# Refining a nanobody against a bacterial Activator of HSP90 ATPase

The target is a bacterial Activator of HSP90 ATPase, or possibly one domain of it: MTTDKEPIPGDQARVSVVVGVPPEVAFRIFTEEIDLWWRRGLKYRMPGTSLGSIQIEPREGGLVFESFESGSETKIFEKGKIIVWEPPSRLVFDWRGVNFSADEKTEVEVTFQRNSSGTLVTVTHRGWSRIRADHPVRHNLETSSFIGMIGLWWGDLMSSLRDYSAESRHVDG

The starting nanobody, numbered sequentially along its chain, is: QLQLVESGGGLVQAGGSMRLSCAASRNLSDILVGWHRQAPGKQRELVAKILGSRTDAADSVKGRFTISRDNTKNTVYLQMNSLKVEDTAVYYCAALLIYALGLYWGQGTQVTVSS

Predicted complex (target, then binder):
Amino acid sequence: MTTDKEPIPGDQARVSVVVGVPPEVAFRIFTEEIDLWWRRGLKYRMPGTSLGSIQIEPREGGLVFESFESGSETKIFEKGKIIVWEPPSRLVFDWRGVNFSADEKTEVEVTFQRNSSGTLVTVTHRGWSRIRADHPVRHNLETSSFIGMIGLWWGDLMSSLRDYSAESRHVDG
Amino acid sequence: QLQLVESGGGLVQAGGSMRLSCAASRNLSDILVGWHRQAPGKQRELVAKILGSRTDAADSVKGRFTISRDNTKNTVYLQMNSLKVEDTAVYYCAALLIYALGLYWGQGTQVTVSS
């Protein structure tokens, strides 16, 4: 029996971008400054009565969350939890939807690889093969179309990261 | 806050037509939006979806139902033609928010098709 490969079709979306700063800076921007480059609006953030704030607690077991005002209250929306915190090269956090069953989750891995132009930042959003095929989040999209949509969504965010990283205050660092 | 409000349902004779509206409190132009329905005793099912200018409909309603949007009014429509008794259901508008990995739902509007 030959097991040279282990195919998991439709399990992940992967997007890469080159940012013009070294990995230590890219990692800091991605995590500590996430609110400044993570796009706004309904496509990218929870709806609220005012601007939300996305934050990452910088440690293994730390939370990825958004806070926003609703009326006179501040509400917290927890997105996930850091599983791997290895600055400056690697970050992994889980990410679950509100409709996920207890055993359904996805993971987002972000890697930061030094190259001659700065840093190759790669986002891999995986675990989709463990999300049931009829889950409402898929909107009955064919698997390849659904994964493609997730990839385009991350691609838009990564383009924002690249643009933010190119601002003059980060180019010299 | 996102609010989705469905309207346009009611009682209609088989063979007739009806248009449902999903009015949103926010712009949905870049959001995947779907019409779903839930008949008594059945699971909720996707009927039609729209993202940008691309549309699709479930096989059971293809050729009879058409989804469209008017971004100047933040509204998504479902035109239902040649209605059948089996189209009787509560119809829901839903927006897919990838950031939340989930659907935001309206309250629904009843469509009843009588023979």

Every structure and every effect on binding described here comes from computation, not from experiment.

## 1. Y99L

The starting design serves as the first reference. In its CDR3 loop, Y99 lies against target W38, Y44, R45, M46, I54, E66, K79, W95 and W153. Its side chain hydrogen-bonds to E66, and its backbone to K79 and W95. This candidate swaps it for leucine.

Predicted affinity decreases sharply, and the nanobody cannot be placed reliably on the target. Leucine may bring branched bulk that this site must accommodate, without an aromatic ring or polar group to compensate.

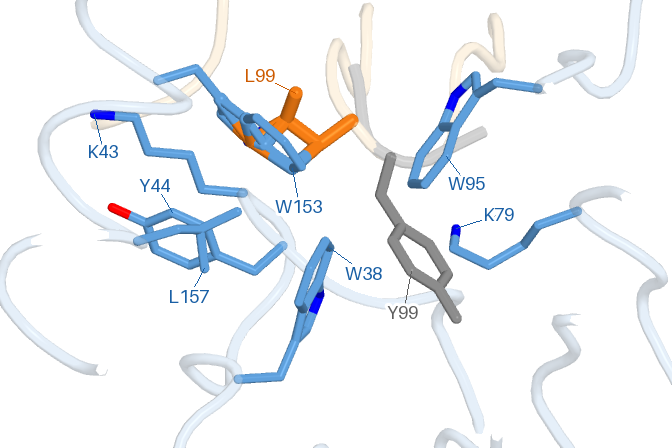
Y99L is shown with the old side chain in gray, the new one in orange, and target residues including W38, Y44, K79 and W95 in blue. In every panel, a dashed line is a polar contact in that particular model; only those that persist from model to model count as bonds in the text.

## 2. A94S + I98R + Y99Q

Three CDR3 residues change together. Binder A94 only grazes target H139, binder I98 rests on target M149, I150 and W153, and binder Y99 occupies the site just described.

The result is a large decrease in predicted affinity, with no dependable binding geometry. Putting a charged arginine against a hydrophobic helix face is a plausible cause, but the swaps cannot be judged separately.

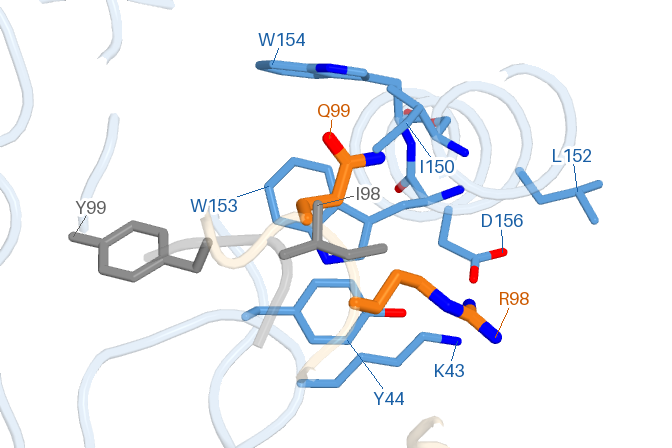
Y99Q and I98R are overlaid on the earlier design's pose, near target Y44, I150 and W153.

## 3. A94Y

Here binder A94, which has only a glancing contact with target H139, becomes a much larger tyrosine.

Predicted affinity falls steeply, and no trustworthy complex emerges. There may be too little room for a ring at the base of CDR3, either against the target or within the nanobody itself.

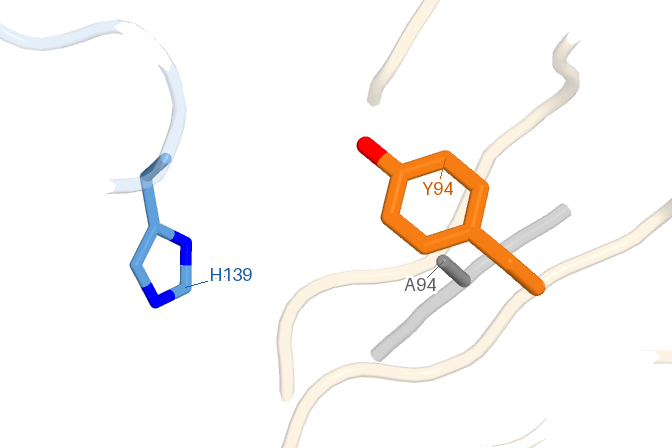
A94Y is shown beside target H139.

## 4. I98H + Y99W + Y104W

This candidate puts histidine at binder I98, which contacts target M149, I150 and W153. Tryptophans replace binder Y99, in the site around target W95, and binder Y104, which leans on target P47.

Together they greatly decrease predicted affinity and leave the binding mode uncertain. Histidine may be too polar for the helix face, or the larger rings may crowd the loop. No single swap can be blamed.

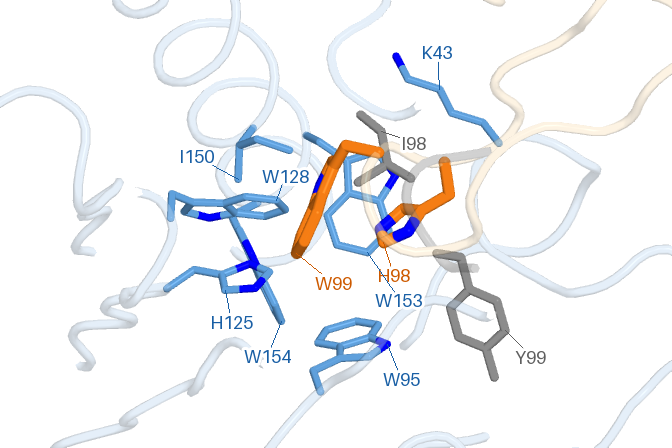
Y99W and I98H are superimposed on the earlier design's pose, with target W95, I150 and W153.

## 5. A100P

Binder A100 in CDR3 lies just within reach of target M46, K79, R96, G97 and V98. It is swapped for proline.

A steep decrease in predicted affinity follows, with no reliable placement. Proline restricts backbone angles and removes the amide hydrogen, so it may prevent the loop from taking the shape its neighbors need.

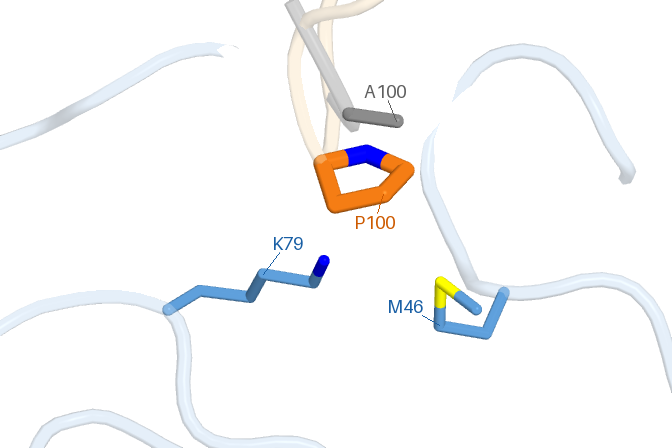
A100P appears with target M46 and K79.

## 6. G102A

Binder G102, also in CDR3, brushes target N99 and V137. Alanine adds a methyl group.

Predicted affinity increases, and this candidate becomes the reference. A102 now rests against target V98, while binder H36 loses its packing against target H139. The methyl probably supplies a small hydrophobic contact and may also steady the loop.

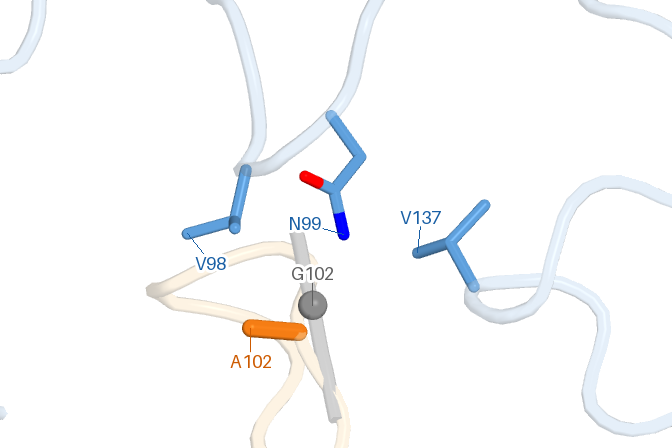
G102A is drawn among target V98, N99 and V137.

## 7. L28Y + L97V + L103R

Three binder leucines are replaced. L28 in CDR1 skims target L42. In CDR3, L97 sits against target L42 and P47, and L103 against target P136 and H139.

Predicted affinity decreases markedly, and the modelled complex is unreliable. Valine's shorter reach or arginine's charge could disturb these contacts, though the new tyrosine could also contribute.

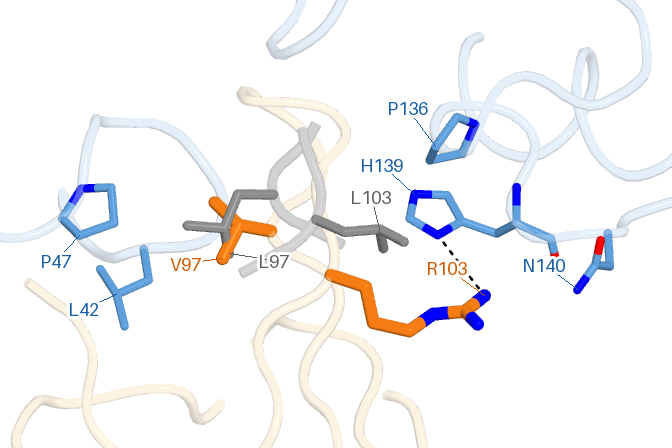
L103R and L97V are shown with target L42, P47, P136 and H139.

## 8. Y99G

In the reference, binder Y99 still hydrogen-bonds to target E66 and nestles among target residues including W38, Y44, F77, W95 and W153. Glycine removes the side chain entirely.

The swap increases predicted affinity, so the reference now carries Y99G + G102A. G99 forms a backbone-to-backbone hydrogen bond with target K43 and keeps the backbone bond to target K79. Binder R26 gains contact with target L42, and binder I98 with target I150. Glycine's flexibility may let the loop settle more favorably. A side chain with many contacts is not necessarily indispensable.

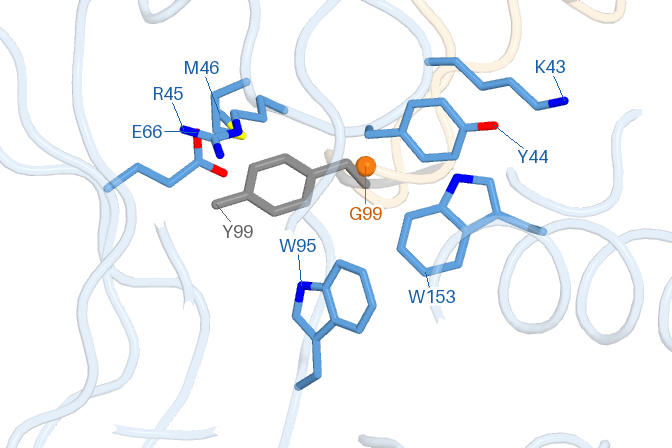
Y99G is shown amid target K43, Y44, E66, W95 and W153.

## 9. I31Y + K49I + G99H

Binder I31 in CDR1 touches target L42 and K43, and binder K49 in CDR2 lies along target L141. Both change along with binder G99, whose backbone bonds to target K43 and K79.

Predicted affinity drops far below that of the reference, and no convincing pose is found. With all three loops altered and no new contacts to inspect, the cause remains open.

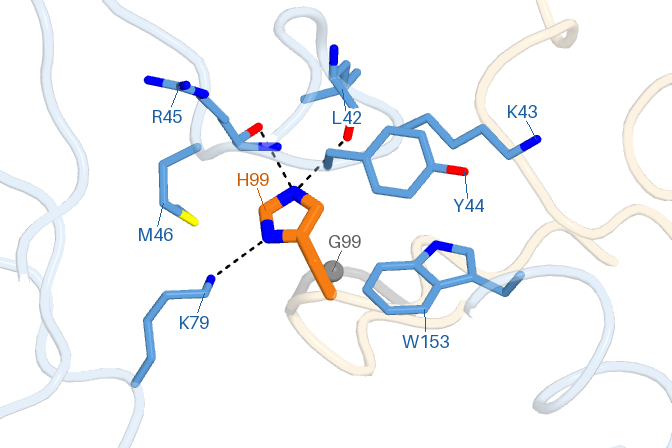
G99H is drawn near target K43, Y44, M46 and K79.

## 10. I98L

Binder I98 contacts the target helix at M149, I150 and W153. Leucine has the same size but branches one carbon farther from the backbone.

Predicted affinity is essentially unchanged, and the reference stays. L98 touches the same residues, suggesting that this hydrophobic patch accepts either branching pattern.

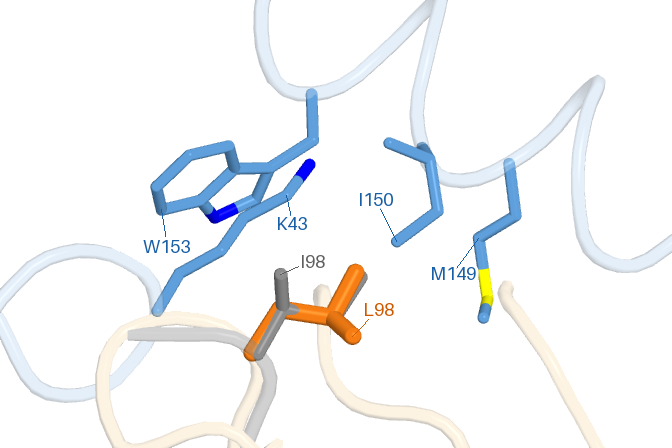
I98L is shown with target M149, I150 and W153.

## 11. G99R

Binder G99, which holds target K43 and K79 through its backbone alone, becomes a long, positively charged arginine.

This brings a large decrease in predicted affinity, and the nanobody has no well-defined position. Repulsion from target R45 and K79 is a possible reason, despite the acidic E66 nearby.

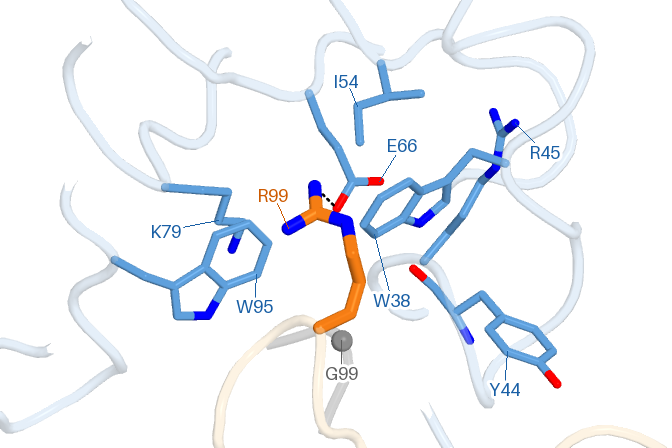
G99R appears among target Y44, R45, E66, K79 and W95.

## 12. G99D

The same binder glycine, with its backbone bonds to target K43 and K79, now becomes a short, negatively charged aspartate.

Predicted affinity holds about level, so glycine remains. D99 forms a salt bridge with target K79 and keeps the backbone bond to it. It also contacts target Y44 and R45 and hydrogen-bonds to the backbone of M46. However, it sits near the like charge of target E66, the K43 bond disappears, and binder A100 loses contact with M46. The gains and costs appear to cancel.

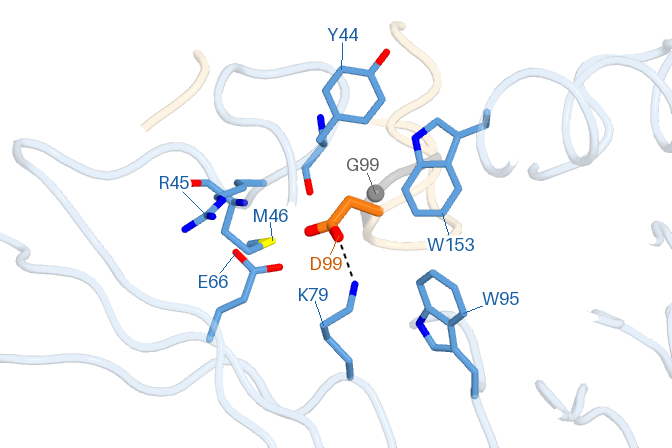
G99D is shown with target Y44, R45, M46, E66 and K79.

## 13. G99W

Tryptophan, the largest side chain, replaces binder G99, whose only contacts are the backbone bonds to target K43 and K79.

There is no appreciable change in predicted affinity, and the reference is retained. W99 refills much of the former tyrosine site, including target W38, Y44, F77, W95 and W153, and hydrogen-bonds to target E66. The K43 bond is lost, as is the bond from binder H36 to target H139, although binder K49 gains one to the H139 backbone. Filling the site seems to repay only what the rearrangement costs.

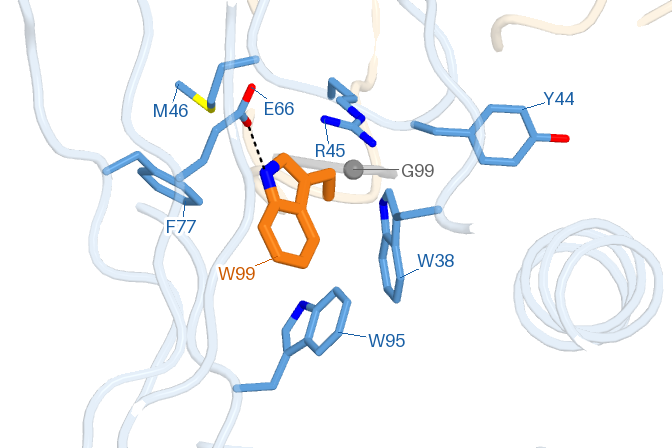
G99W is drawn among target W38, Y44, E66, F77 and W95.

## 14. I98L + A100L + L103S

All three swaps lie in CDR3. Binder I98 rests on target M149, I150 and W153, binder A100 on target M46, and binder L103 on target P136 and H139.

Predicted affinity increases, and all three enter the reference. L98 keeps the helix contacts, while L100 spreads across target M46, P47 and F77. S103 hydrogen-bonds to target H139 and the backbone of P136. Elsewhere, binder H36 gains a hydrogen bond to target N140, and binder L97 and Y104 lose contact with target P47.

Because I98L alone is neutral, the gain probably comes from the broader hydrophobic contact at position 100, the polar contacts at 103, or both. Their contributions are not isolated.

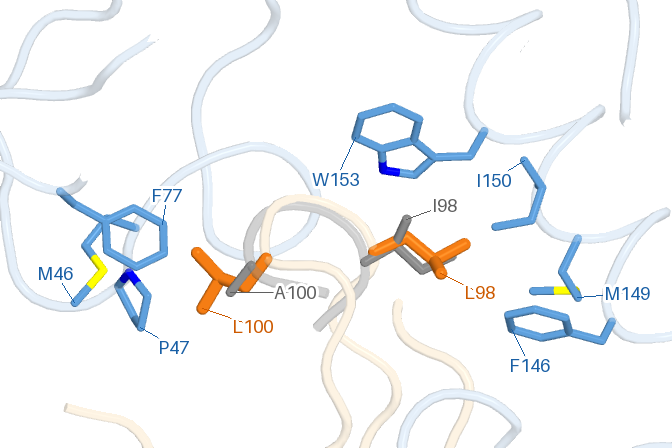
I98L and A100L are shown with target M46, P47, F77, M149, I150 and W153.

## 15. S29G

Binder S29 in CDR1 has no persistent contact with the target. It becomes glycine.

Predicted affinity stays about the same, and the swap is not carried forward. G29 also makes no lasting contact, which probably explains the tolerance. Neighboring binder D30 gains a salt bridge with target K43, without evident net benefit.

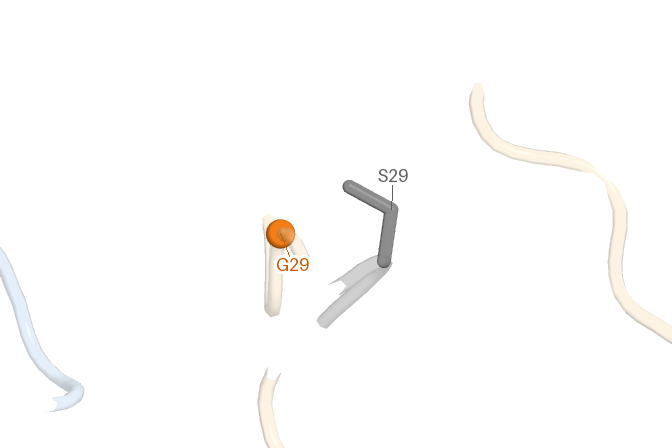
S29G is shown with no target residue close enough to draw.

## 16. G34E

Binder G34 in CDR1 hydrogen-bonds to target H139 through its backbone. Glutamate adds both bulk and negative charge.

Predicted affinity decreases sharply. E34 lies against H139 and hydrogen-bonds to it, but binder H36 loses its own bond and packing there, and binder L46 loses contact with target N140. The glutamate seems to displace a better arrangement made by these framework residues, a loss that new contacts from binder L96 do not offset.

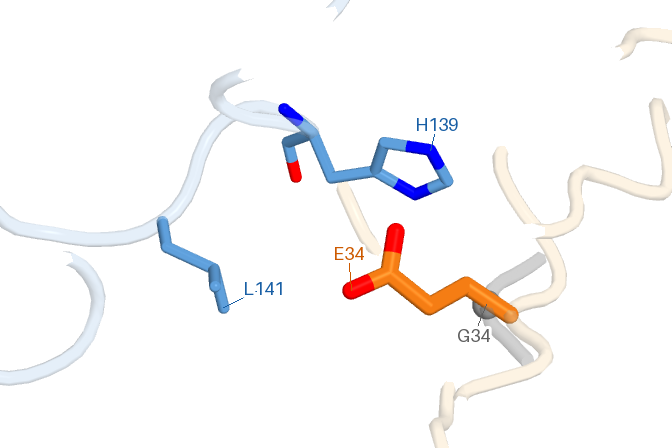
G34E appears beside target H139 and L141.

## 17. S103Q

Binder S103 hydrogen-bonds to target H139 and the backbone of target P136. Glutamine is also polar, but longer.

The candidate shows a decrease in predicted affinity, so serine stays. Q103 touches both residues, retains a bond to H139 and adds one from its backbone to target N99. The bond to the P136 backbone disappears, and binder L101 loses contact with target G97. The longer side chain may nudge the loop away from its preferred position.

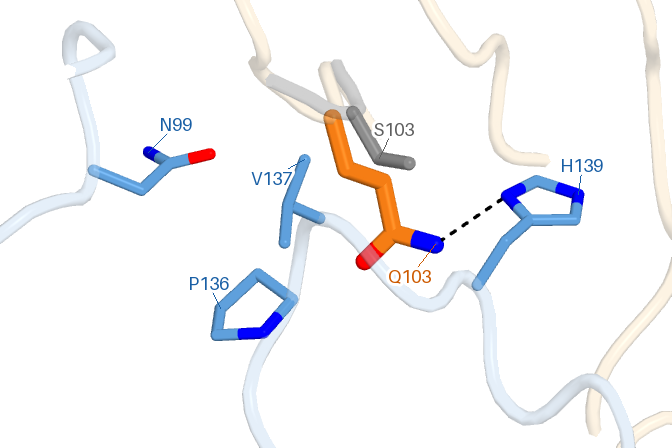
S103Q is shown with target N99, P136, V137 and H139.

## The final design

Candidate 14 is the best overall. It carries I98L + Y99G + A100L + G102A + L103S, all in CDR3. Its interface is confidently modelled, and its predicted affinity is far above that of the starting design.

Its sequence is: QLQLVESGGGLVQAGGSMRLSCAASRNLSDILVGWHRQAPGKQRELVAKILGSRTDAADSVKGRFTISRDNTKNTVYLQMNSLKVEDTAVYYCAALLLGLLASYWGQGTQVTVSS

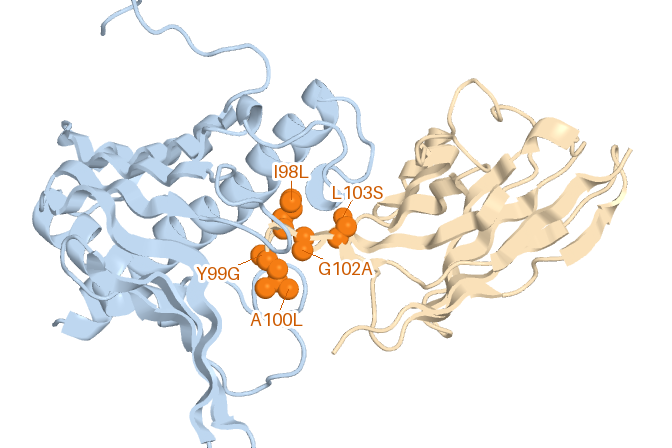
The whole final complex shows the target in pale blue and the binder in pale orange, with side chains that differ from the start as orange spheres.

## What this target wants from a binder

The predictions favor a CDR3 that combines hydrophobic side chains with small residues. Binder position 98 takes leucine or isoleucine against target M149, I150 and W153. Leucine at 100 covers target M46, P47 and F77, and alanine at 102 meets target V98. Binder L101, which is never varied, contacts target W95, G97, F100, H125 and W128. At binder position 99, glycine is sufficient, with aspartate and tryptophan about equal in predicted affinity.

Around target P136, H139 and N140, the models favor compact hydrogen bonding from binder G34, H36 and S103. Serine fares better than glutamine at 103, though its advantage over leucine, like that of L100 over alanine, is seen only in combination. Binder D30, I31 and L97 complete the interface at target L42 and K43, as do binder L32 and K49 at target L141.

The predictions argue against leucine or arginine at binder position 99, proline at 100, tyrosine at 94 and glutamate at 34. Extra contacts alone do not ensure higher predicted affinity, so each new side chain should be weighed against the backbone bonds and neighboring contacts it may displace.